# Varying a minibinder against a GIY-YIG domain-containing protein

The target is a GIY-YIG domain-containing protein from Bacteria candidate phyla: MYYVYVLLSQKKKSLYIGYTTDLKKRLINHNSGKSRATKPFIPYKLIFYEAFLSPKDAKAREVYLKSGWGLRSLKKINRSISFR

The starting minibinder has 86 residues: MEELISKLIEFFLSNPRNQLYGYLDDKYLIALVRISEPRIKKLAEKLKKKYPAIEISKKYVLVVLPRKKKKIFEDIFNEFVKEIEK

Folding the sequences together gives this model.
């Protein structure tokens, strides 16, 4: 399966959106400081993921979630969750 | 809780290509699984006998568990992933 995932930085309270075939390994790598993009703002929590049978569909979803419309949708859901 | 679940279902169903969606926060673990084939529904019915938290609808399976039951959530998640990948 091909995953698109969303991490929430506990330090900066910002979202990181990524693509992987192994969610568990990828989360460990982010939180151990092995990713330049996420290293300054560890630790991260996995808050969302979507799984696809096609890598093309997962990549297209990653692009959408990183866009202004996709990002707005994620922040809307995240803010609703955070206020509970 | 119902407001959160309703929003997650809407978000999940808006993309017909996704097979499985997970949401994790400090209180809850929520999974949505698309019933893309009858064998997915059959697995859900089998698992529901052991895990009453599983809710089966026409288009999706919903799992809602408290954070403390992470091991059970992971076991259920892995069963669906295994079946989907067949």
């Amino acid at each position: 399966m091909y995953y698109v995932y969303v991490l929430l930085s506990q330090k900066k309270k910002s979202l990181y959106i990524g693509y992987t075939t192994d969610l568990k390994k990828r989360l460990i790598n982010h939180n151990s400081g092995k990713s330049r993009a996420t290293k300054p703002f560890i630790p991260y929590k996995l808050i969302f993921y979507e799984a696809f049978l096609s890598p093309k569909d997962a990549k297209a979803r990653e692009v959408y979630l990183k866009s202004g419309w996709g990002l707005r949708s994620l922040k809307k859901i995240n803010r609703s969750i955070s206020f509970r | 809780m119902e407001e959160l679940i309703s929003k997650l279902i809407e978000f999940f169903l808006s993309n017909p290509r996704n097979q499985l969606y997970g949401y994790l926060d400090d209180k809850y673990l929520i999974a949505l699984v698309r019933i893309s084939e009858p064998r997915i529904k059959k697995l859900a019915e089998k698992l529901k006998k052991k895990y009453p938290a599983i809710e089966i609808s026409k288009k999706y399976v919903l799992v809602v568990l408290p954070r403390k039951k992470k091991k059970i959530f992971e076991d259920i998640f892995n069963e669906f992933v295994k079946e989907i990948e067949k």

The site centres on a target strand running through Ile47, Phe48, Tyr49, Glu50, Ala51 and Phe52. The binder's first strand pairs with it through backbone hydrogen bonds. The binder's first helix lies against the target's C-terminal region, and its third helix meets target Met1, Tyr49 and Leu53. All structures here are predicted, and every change in binding is computed from them rather than measured.

Each design is made from, and compared with, the current lead, which at first is the starting minibinder.

1. Binder Tyr28 to Arg, in the second strand, is predicted to be harmless. Neither side chain keeps a contact with the target, so the new charge has no evident partner. The starting design remains the lead.

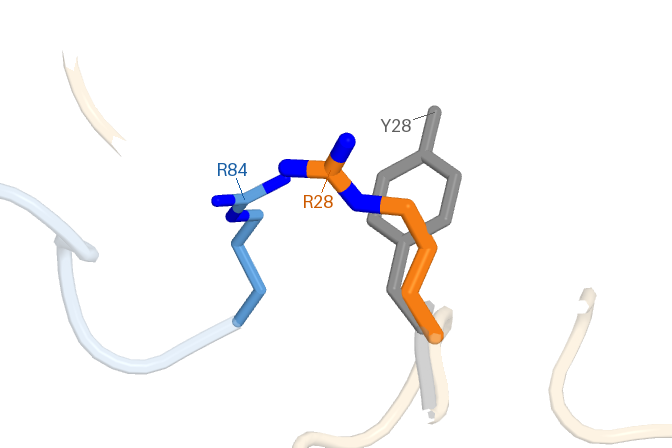
Tyr28 to Arg is shown with target Arg84, with the old side chain gray, the new one orange and the target blue. Only one of the repeated predictions is pictured each time, with dashes for its possible hydrogen bonds; the discussion ignores those that don't recur across predictions.

2. With binder Asn18 to Val, in the loop before the first strand, the modelled interaction gets stronger. Asn hydrogen-bonds to target Glu50 and rests against Phe52, whereas Val packs against both. Elsewhere, binder Tyr21 gains a hydrogen bond to Glu50, and binder Leu20 loses touch with target Tyr49. A compact nonpolar group probably suits the surface formed by the Phe52 ring and the carbons of Glu50. This design becomes the current lead.

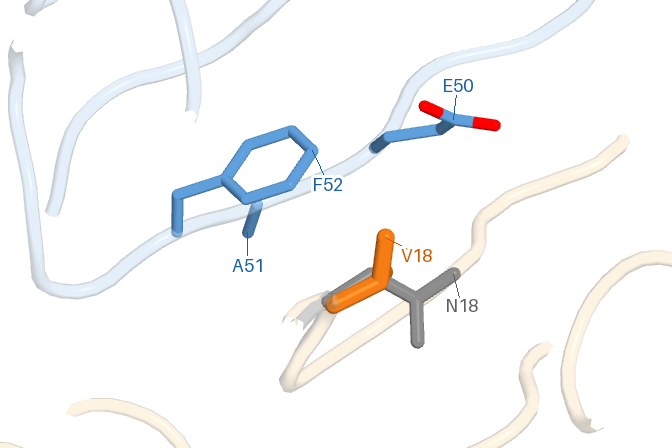
Asn18 to Val is shown with target Glu50, Ala51 and Phe52.

3. Binder Leu20 to Met, in the first strand, and Phe77 to His, in the third helix, are together predicted to be helpful. Met20 keeps the backbone bond to target Ala51 and the contact with target Met1, but no longer packs against Ala51. His77 lies against target Tyr3 and Tyr49, as Phe does, and adds hydrogen bonds to both, while binder Lys7 loses its bond to target Ser80. A polar ring plausibly suits the tyrosine hydroxyls, though this design alone cannot divide the credit. Both mutations are carried forward.

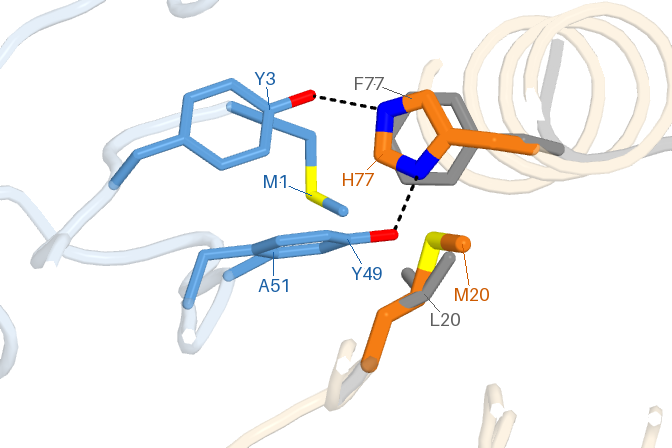
Leu20 to Met and Phe77 to His are shown with target Met1, Tyr3, Tyr49 and Ala51.

4. Binder Tyr23 to Phe, in the first strand, leaves predicted binding about the same. Without its hydroxyl, the ring contacts target Phe48 in place of Ile77 and Asn78, apparently an even exchange. The lead keeps Tyr23.

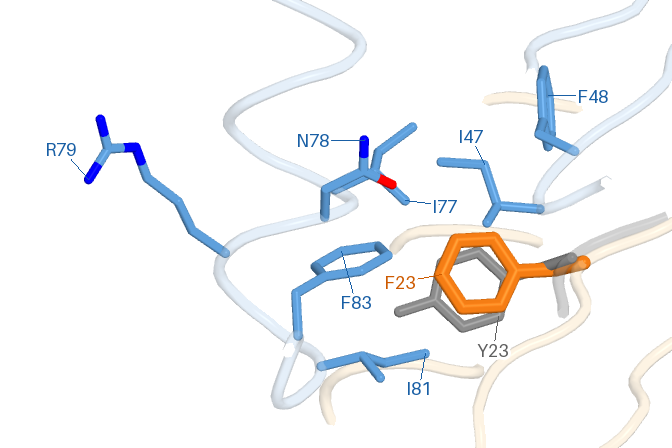
Tyr23 to Phe is shown among target residues including Phe48, Ile77 and Asn78.

5. Returning binder Met20 to Leu is predicted to be harmless. The side chain moves its packing from target Met1 to Tyr49, and the backbone bond to Ala51 holds. Since undoing this mutation costs nothing apparent, His77 probably accounts for the gain in design 3. Met20 stays in the lead.

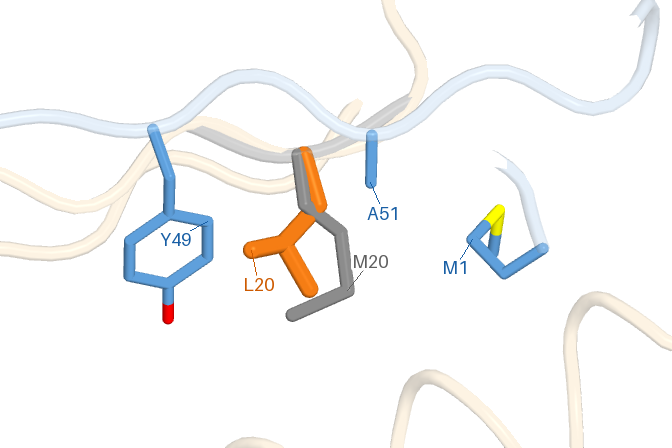
Met20 to Leu is shown with target Met1, Tyr49 and Ala51.

6. After binder Gln19 to Arg, in the first strand, the modelled interaction holds steady. Either residue pairs with the backbone of target Ala51 and leans on Leu53, contacts that need no particular charge. Binder Met20 slips away from target Met1, and the mutation is not kept.

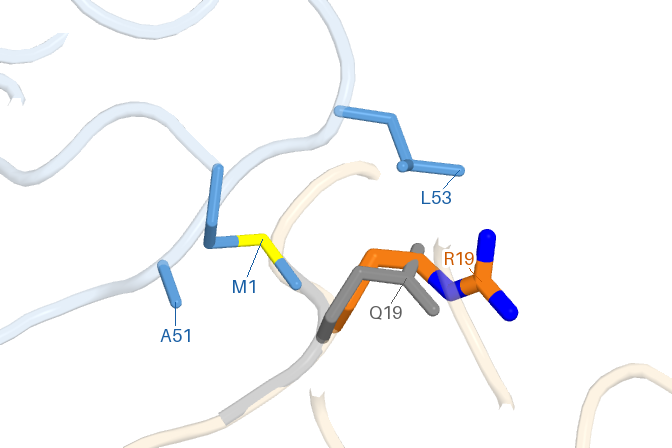
Gln19 to Arg is shown with target Met1, Ala51 and Leu53.

7. Binder Tyr21 to Gln, also in the first strand, is predicted to be helpful. Tyr touches target Phe48 and Glu50 and hydrogen-bonds to the latter, while Gln retains only the packing against Phe48. The contacts do not explain the gain, but they show that a hydrogen bond can be lost in a design that improves overall. This design becomes the current lead.

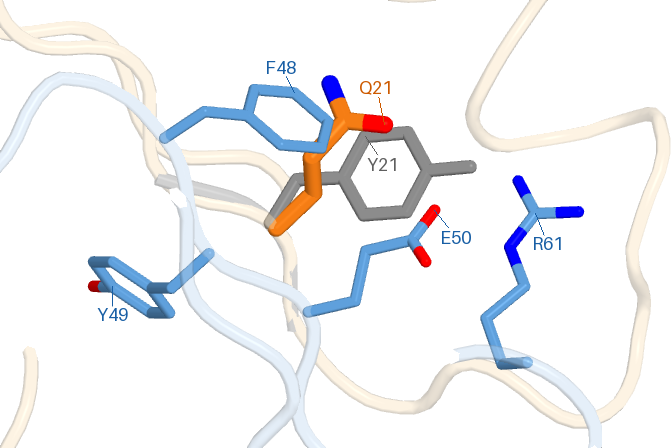
Tyr21 to Gln is shown with target Phe48, Tyr49, Glu50 and Arg61.

8. Binder Glu74 to Gln and Val81 to Ile, both in the third helix, make little difference to predicted binding. Glu74 only grazes target Lys24, and Gln has no lasting contact. Ile81 meets target Met1 just as Val does, while binder Met20 loses its contact with that residue. The larger side chain seems to offer no net benefit, and neither mutation is kept.

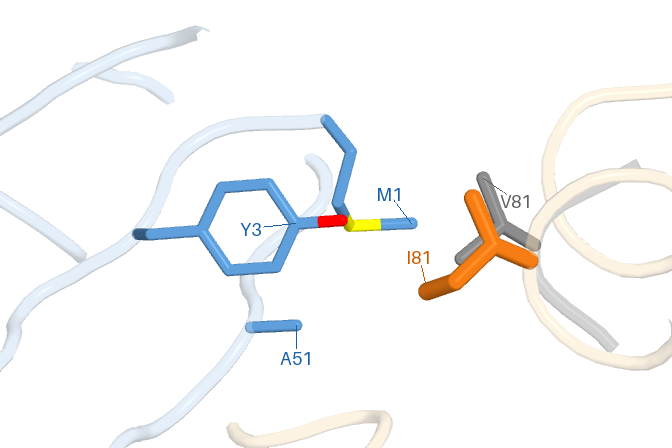
Val81 to Ile is shown with target Met1, Tyr3 and Ala51.

9. Binder Met20 to Leu, now with Gln21 beside it, is again predicted to be harmless. Leu once more trades target Met1 for Tyr49 and preserves the backbone bond to Ala51. Binder Arg17 also loses its salt bridge to target Asp57, without an evident net cost. The lead is unchanged.

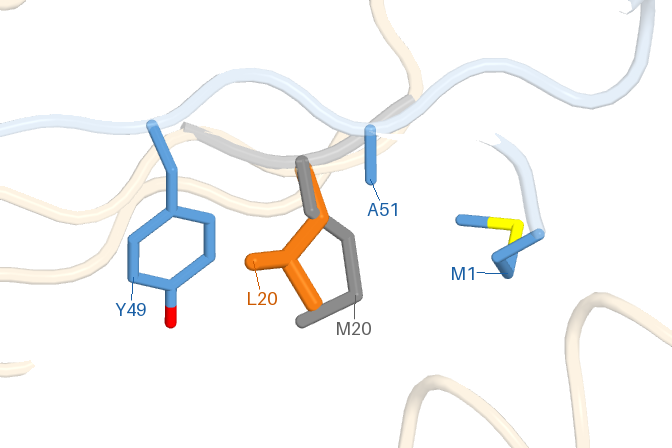
Met20 to Leu is shown beside target Met1, Tyr49 and Ala51.

10. With binder Arg17 to Asn, in the loop before the first strand, the modelled interaction is about as strong as before. Asn gives up the salt bridge to target Asp57 but still sits against Phe52 and Asp57. Salt bridges open to water often contribute little, which may be the case here. Arg17 stays.

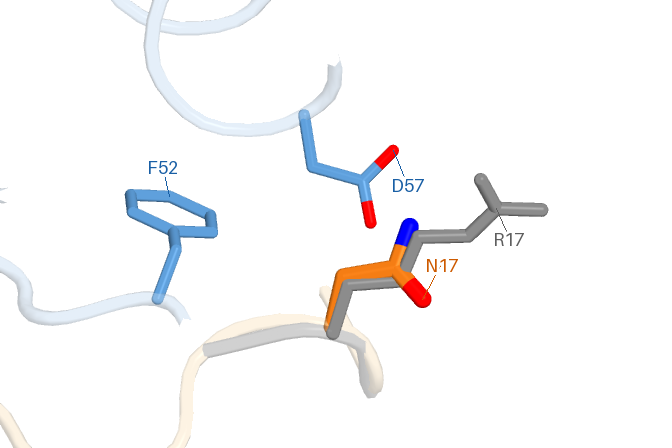
Arg17 to Asn is shown with target Phe52 and Asp57.

11. Binder Glu74 to His is predicted to be neutral. The faint contact with target Lys24 disappears and nothing replaces it, suggesting that these opposite charges do little for each other. The lead retains Glu74.

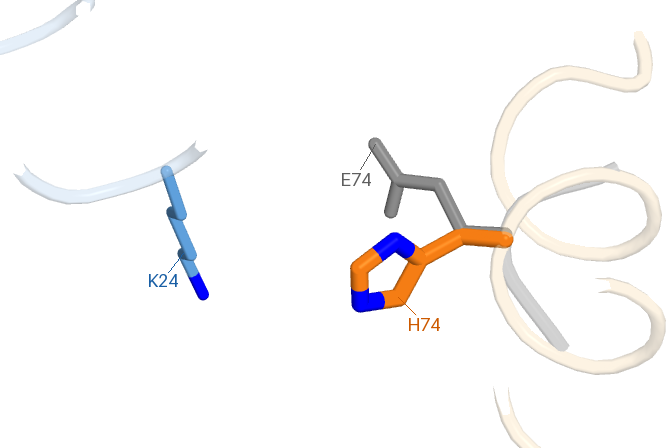
Glu74 to His is shown with target Lys24.

12. With binder Met20 to Gln and Leu24 to Glu, both in the first strand, the modelled interaction gets weaker. Gln20 preserves the contacts with target Met1 and Ala51. Glu24 keeps the backbone bond to target Ile47 but loses Leu's packing against Leu46, Ile47 and Tyr49. In addition, binder Arg67 comes near the like-charged target Lys45, and binder His77 loses its hydrogen bond to target Tyr3. Placing a carboxylate on a hydrophobic patch is the likeliest cause, although neither mutation is tested alone. Both are discarded.

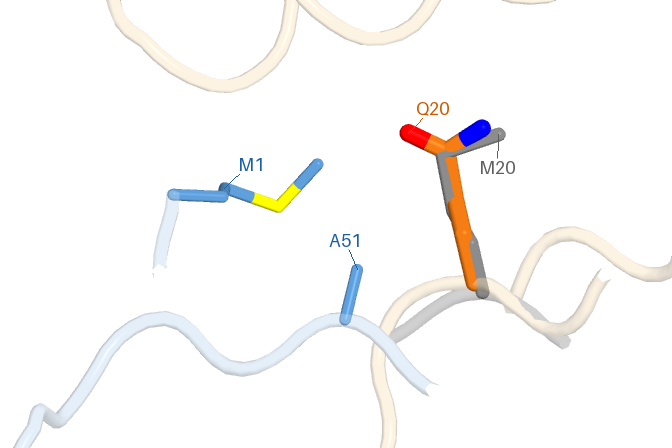
Met20 to Gln is shown with target Met1 and Ala51.

13. Binder Lys46 to Glu, in the second helix, is predicted to be harmless. Neither residue engages the target, which probably explains why even a charge reversal is tolerated. It is not carried forward.

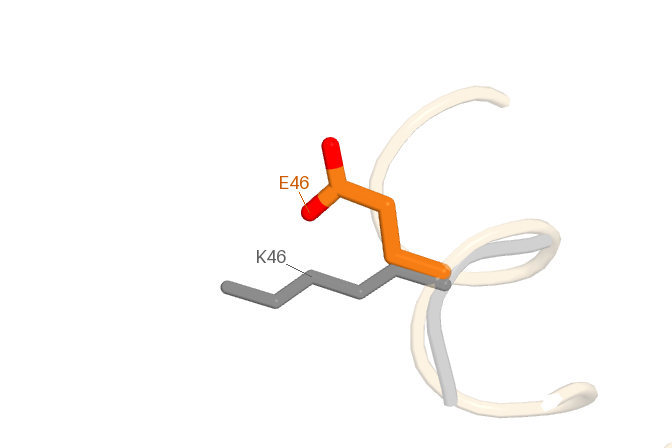
Lys46 to Glu is shown with no target residue near enough to draw.

14. Binder Arg17 to Ile leaves the modelled interaction much as it is. Ile cannot form the salt bridge, yet it maintains the packing against target Phe52 and Asp57, so a nonpolar side chain appears to serve too. The lead keeps Arg17.

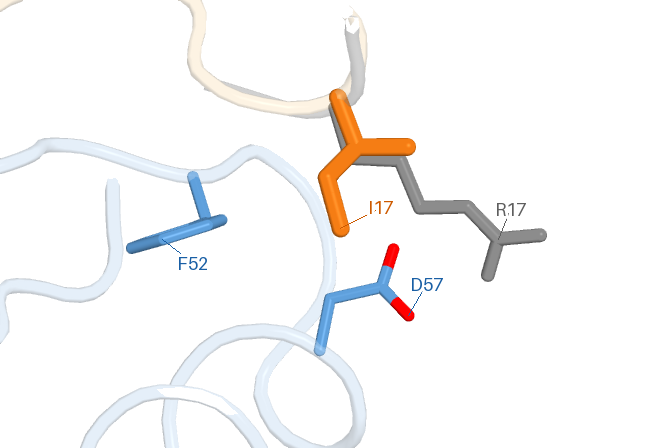
Arg17 to Ile is shown with target Phe52 and Asp57.

15. Binder Met20 to Lys is predicted to be neither helpful nor harmful. Lys exchanges the contact with target Met1 for a hydrogen bond to Tyr49, while binder His77 loses its bond to target Tyr3. The backbone bond to Ala51 survives, and may matter more here than the side chain does. Met20 remains.

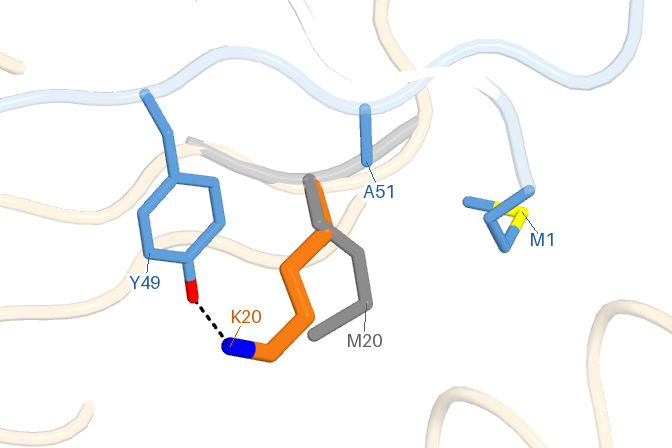
Met20 to Lys is shown with target Met1, Tyr49 and Ala51.

16. After binder Leu4 to Ser, in the first helix, predicted binding stays level. In the current lead, Leu4 only brushes target Ile77, whereas Ser hydrogen-bonds to the backbone of target Ser80 and touches Ile81. Binder Leu8 also reaches Ile81, and binder Met1 and Lys27 meet target Phe83. Why these added contacts bring no gain is unclear, and the mutation is not kept.

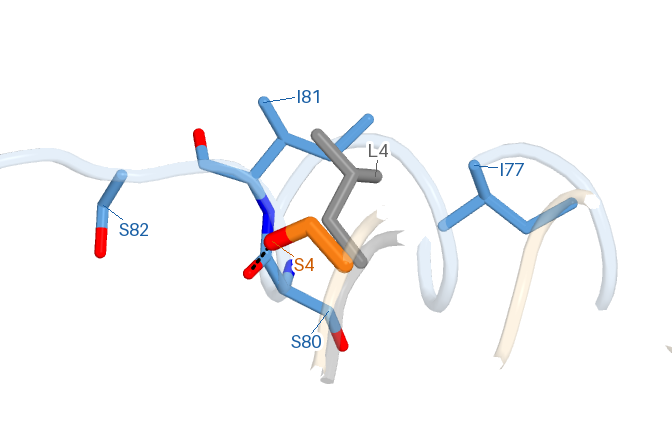
Leu4 to Ser is shown with target Ile77, Ser80, Ile81 and Ser82.

17. Binder Glu74 to Arg is predicted to be harmless. Arg loses the marginal contact with target Lys24 and finds no other partner. With acidic, neutral and basic residues all faring alike, this position seems to lie outside the working interface. The lead is unchanged.

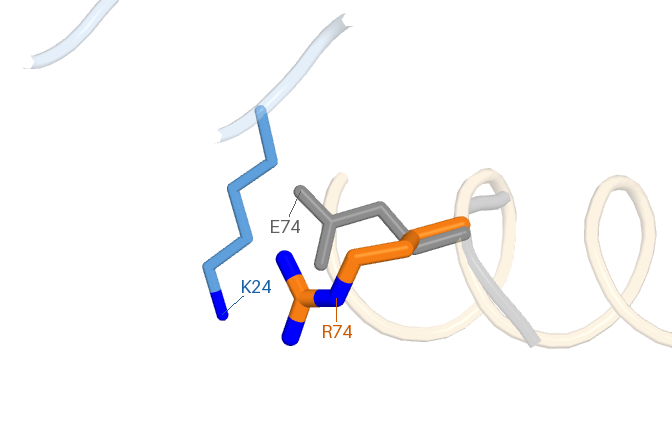
Glu74 to Arg is shown with target Lys24.

18. With binder Arg17 to His, the modelled interaction hardly changes. Like Asn and Ile, His lies against target Phe52 and Asp57 without the salt bridge, again suggesting that packing is enough here. Arg17 is retained.

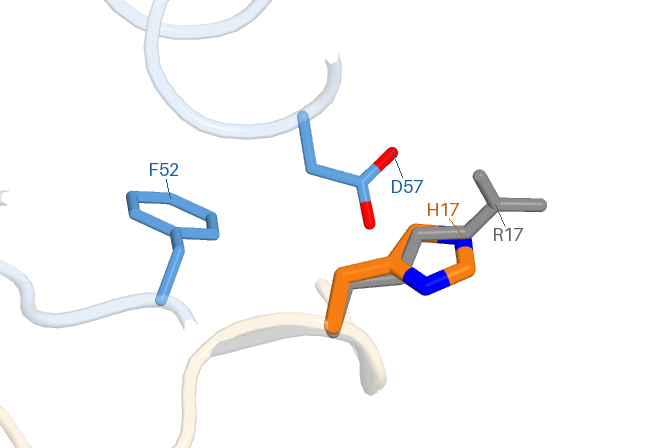
Arg17 to His is shown with target Phe52 and Asp57.

The best of the series is design 7: MEELISKLIEFFLSNPRVQMQGYLDDKYLIALVRISEPRIKKLAEKLKKKYPAIEISKKYVLVVLPRKKKKIFEDIHNEFVKEIEK

It carries Asn18 to Val, Leu20 to Met, Tyr21 to Gln and Phe77 to His. Its modelled interaction is far stronger than that of the starting design, and its interface is predicted with confidence.

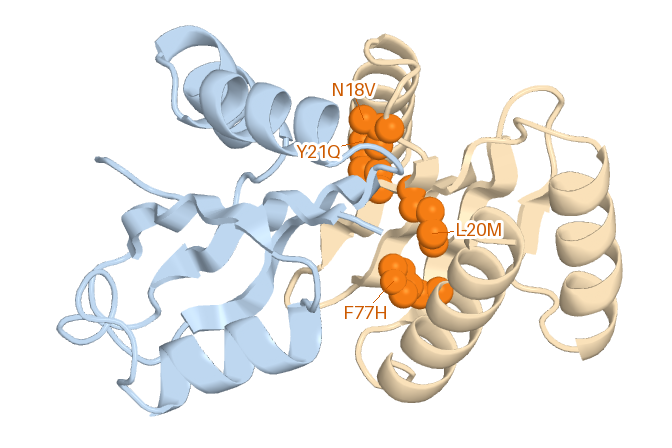
The final complex is shown with the target pale blue, the binder pale orange and the side chains that differ from the start as orange spheres.

Against this target, the predictions favor a binder strand whose backbone, at positions 19, 20, 22 and 24, pairs with target Ala51, Tyr49 and Ile47. Around that strand, they prefer a compact nonpolar residue such as Val at binder position 18, against target Glu50 and Phe52, and Gln over Tyr at position 21, beside target Phe48. At binder position 77 they favor His, a ring that can both pack against and hydrogen-bond to target Tyr3 and Tyr49.

Binder positions 17 and 20 accept varied side chains that preserve, respectively, the packing and the backbone pairing, while changing the charge at 28, 46 or 74 brings no predicted benefit. Position 24 appears best kept hydrophobic, with Leu covering target Leu46, Ile47 and Tyr49. An acidic side chain there is the main thing to avoid, though that inference rests on a paired mutation.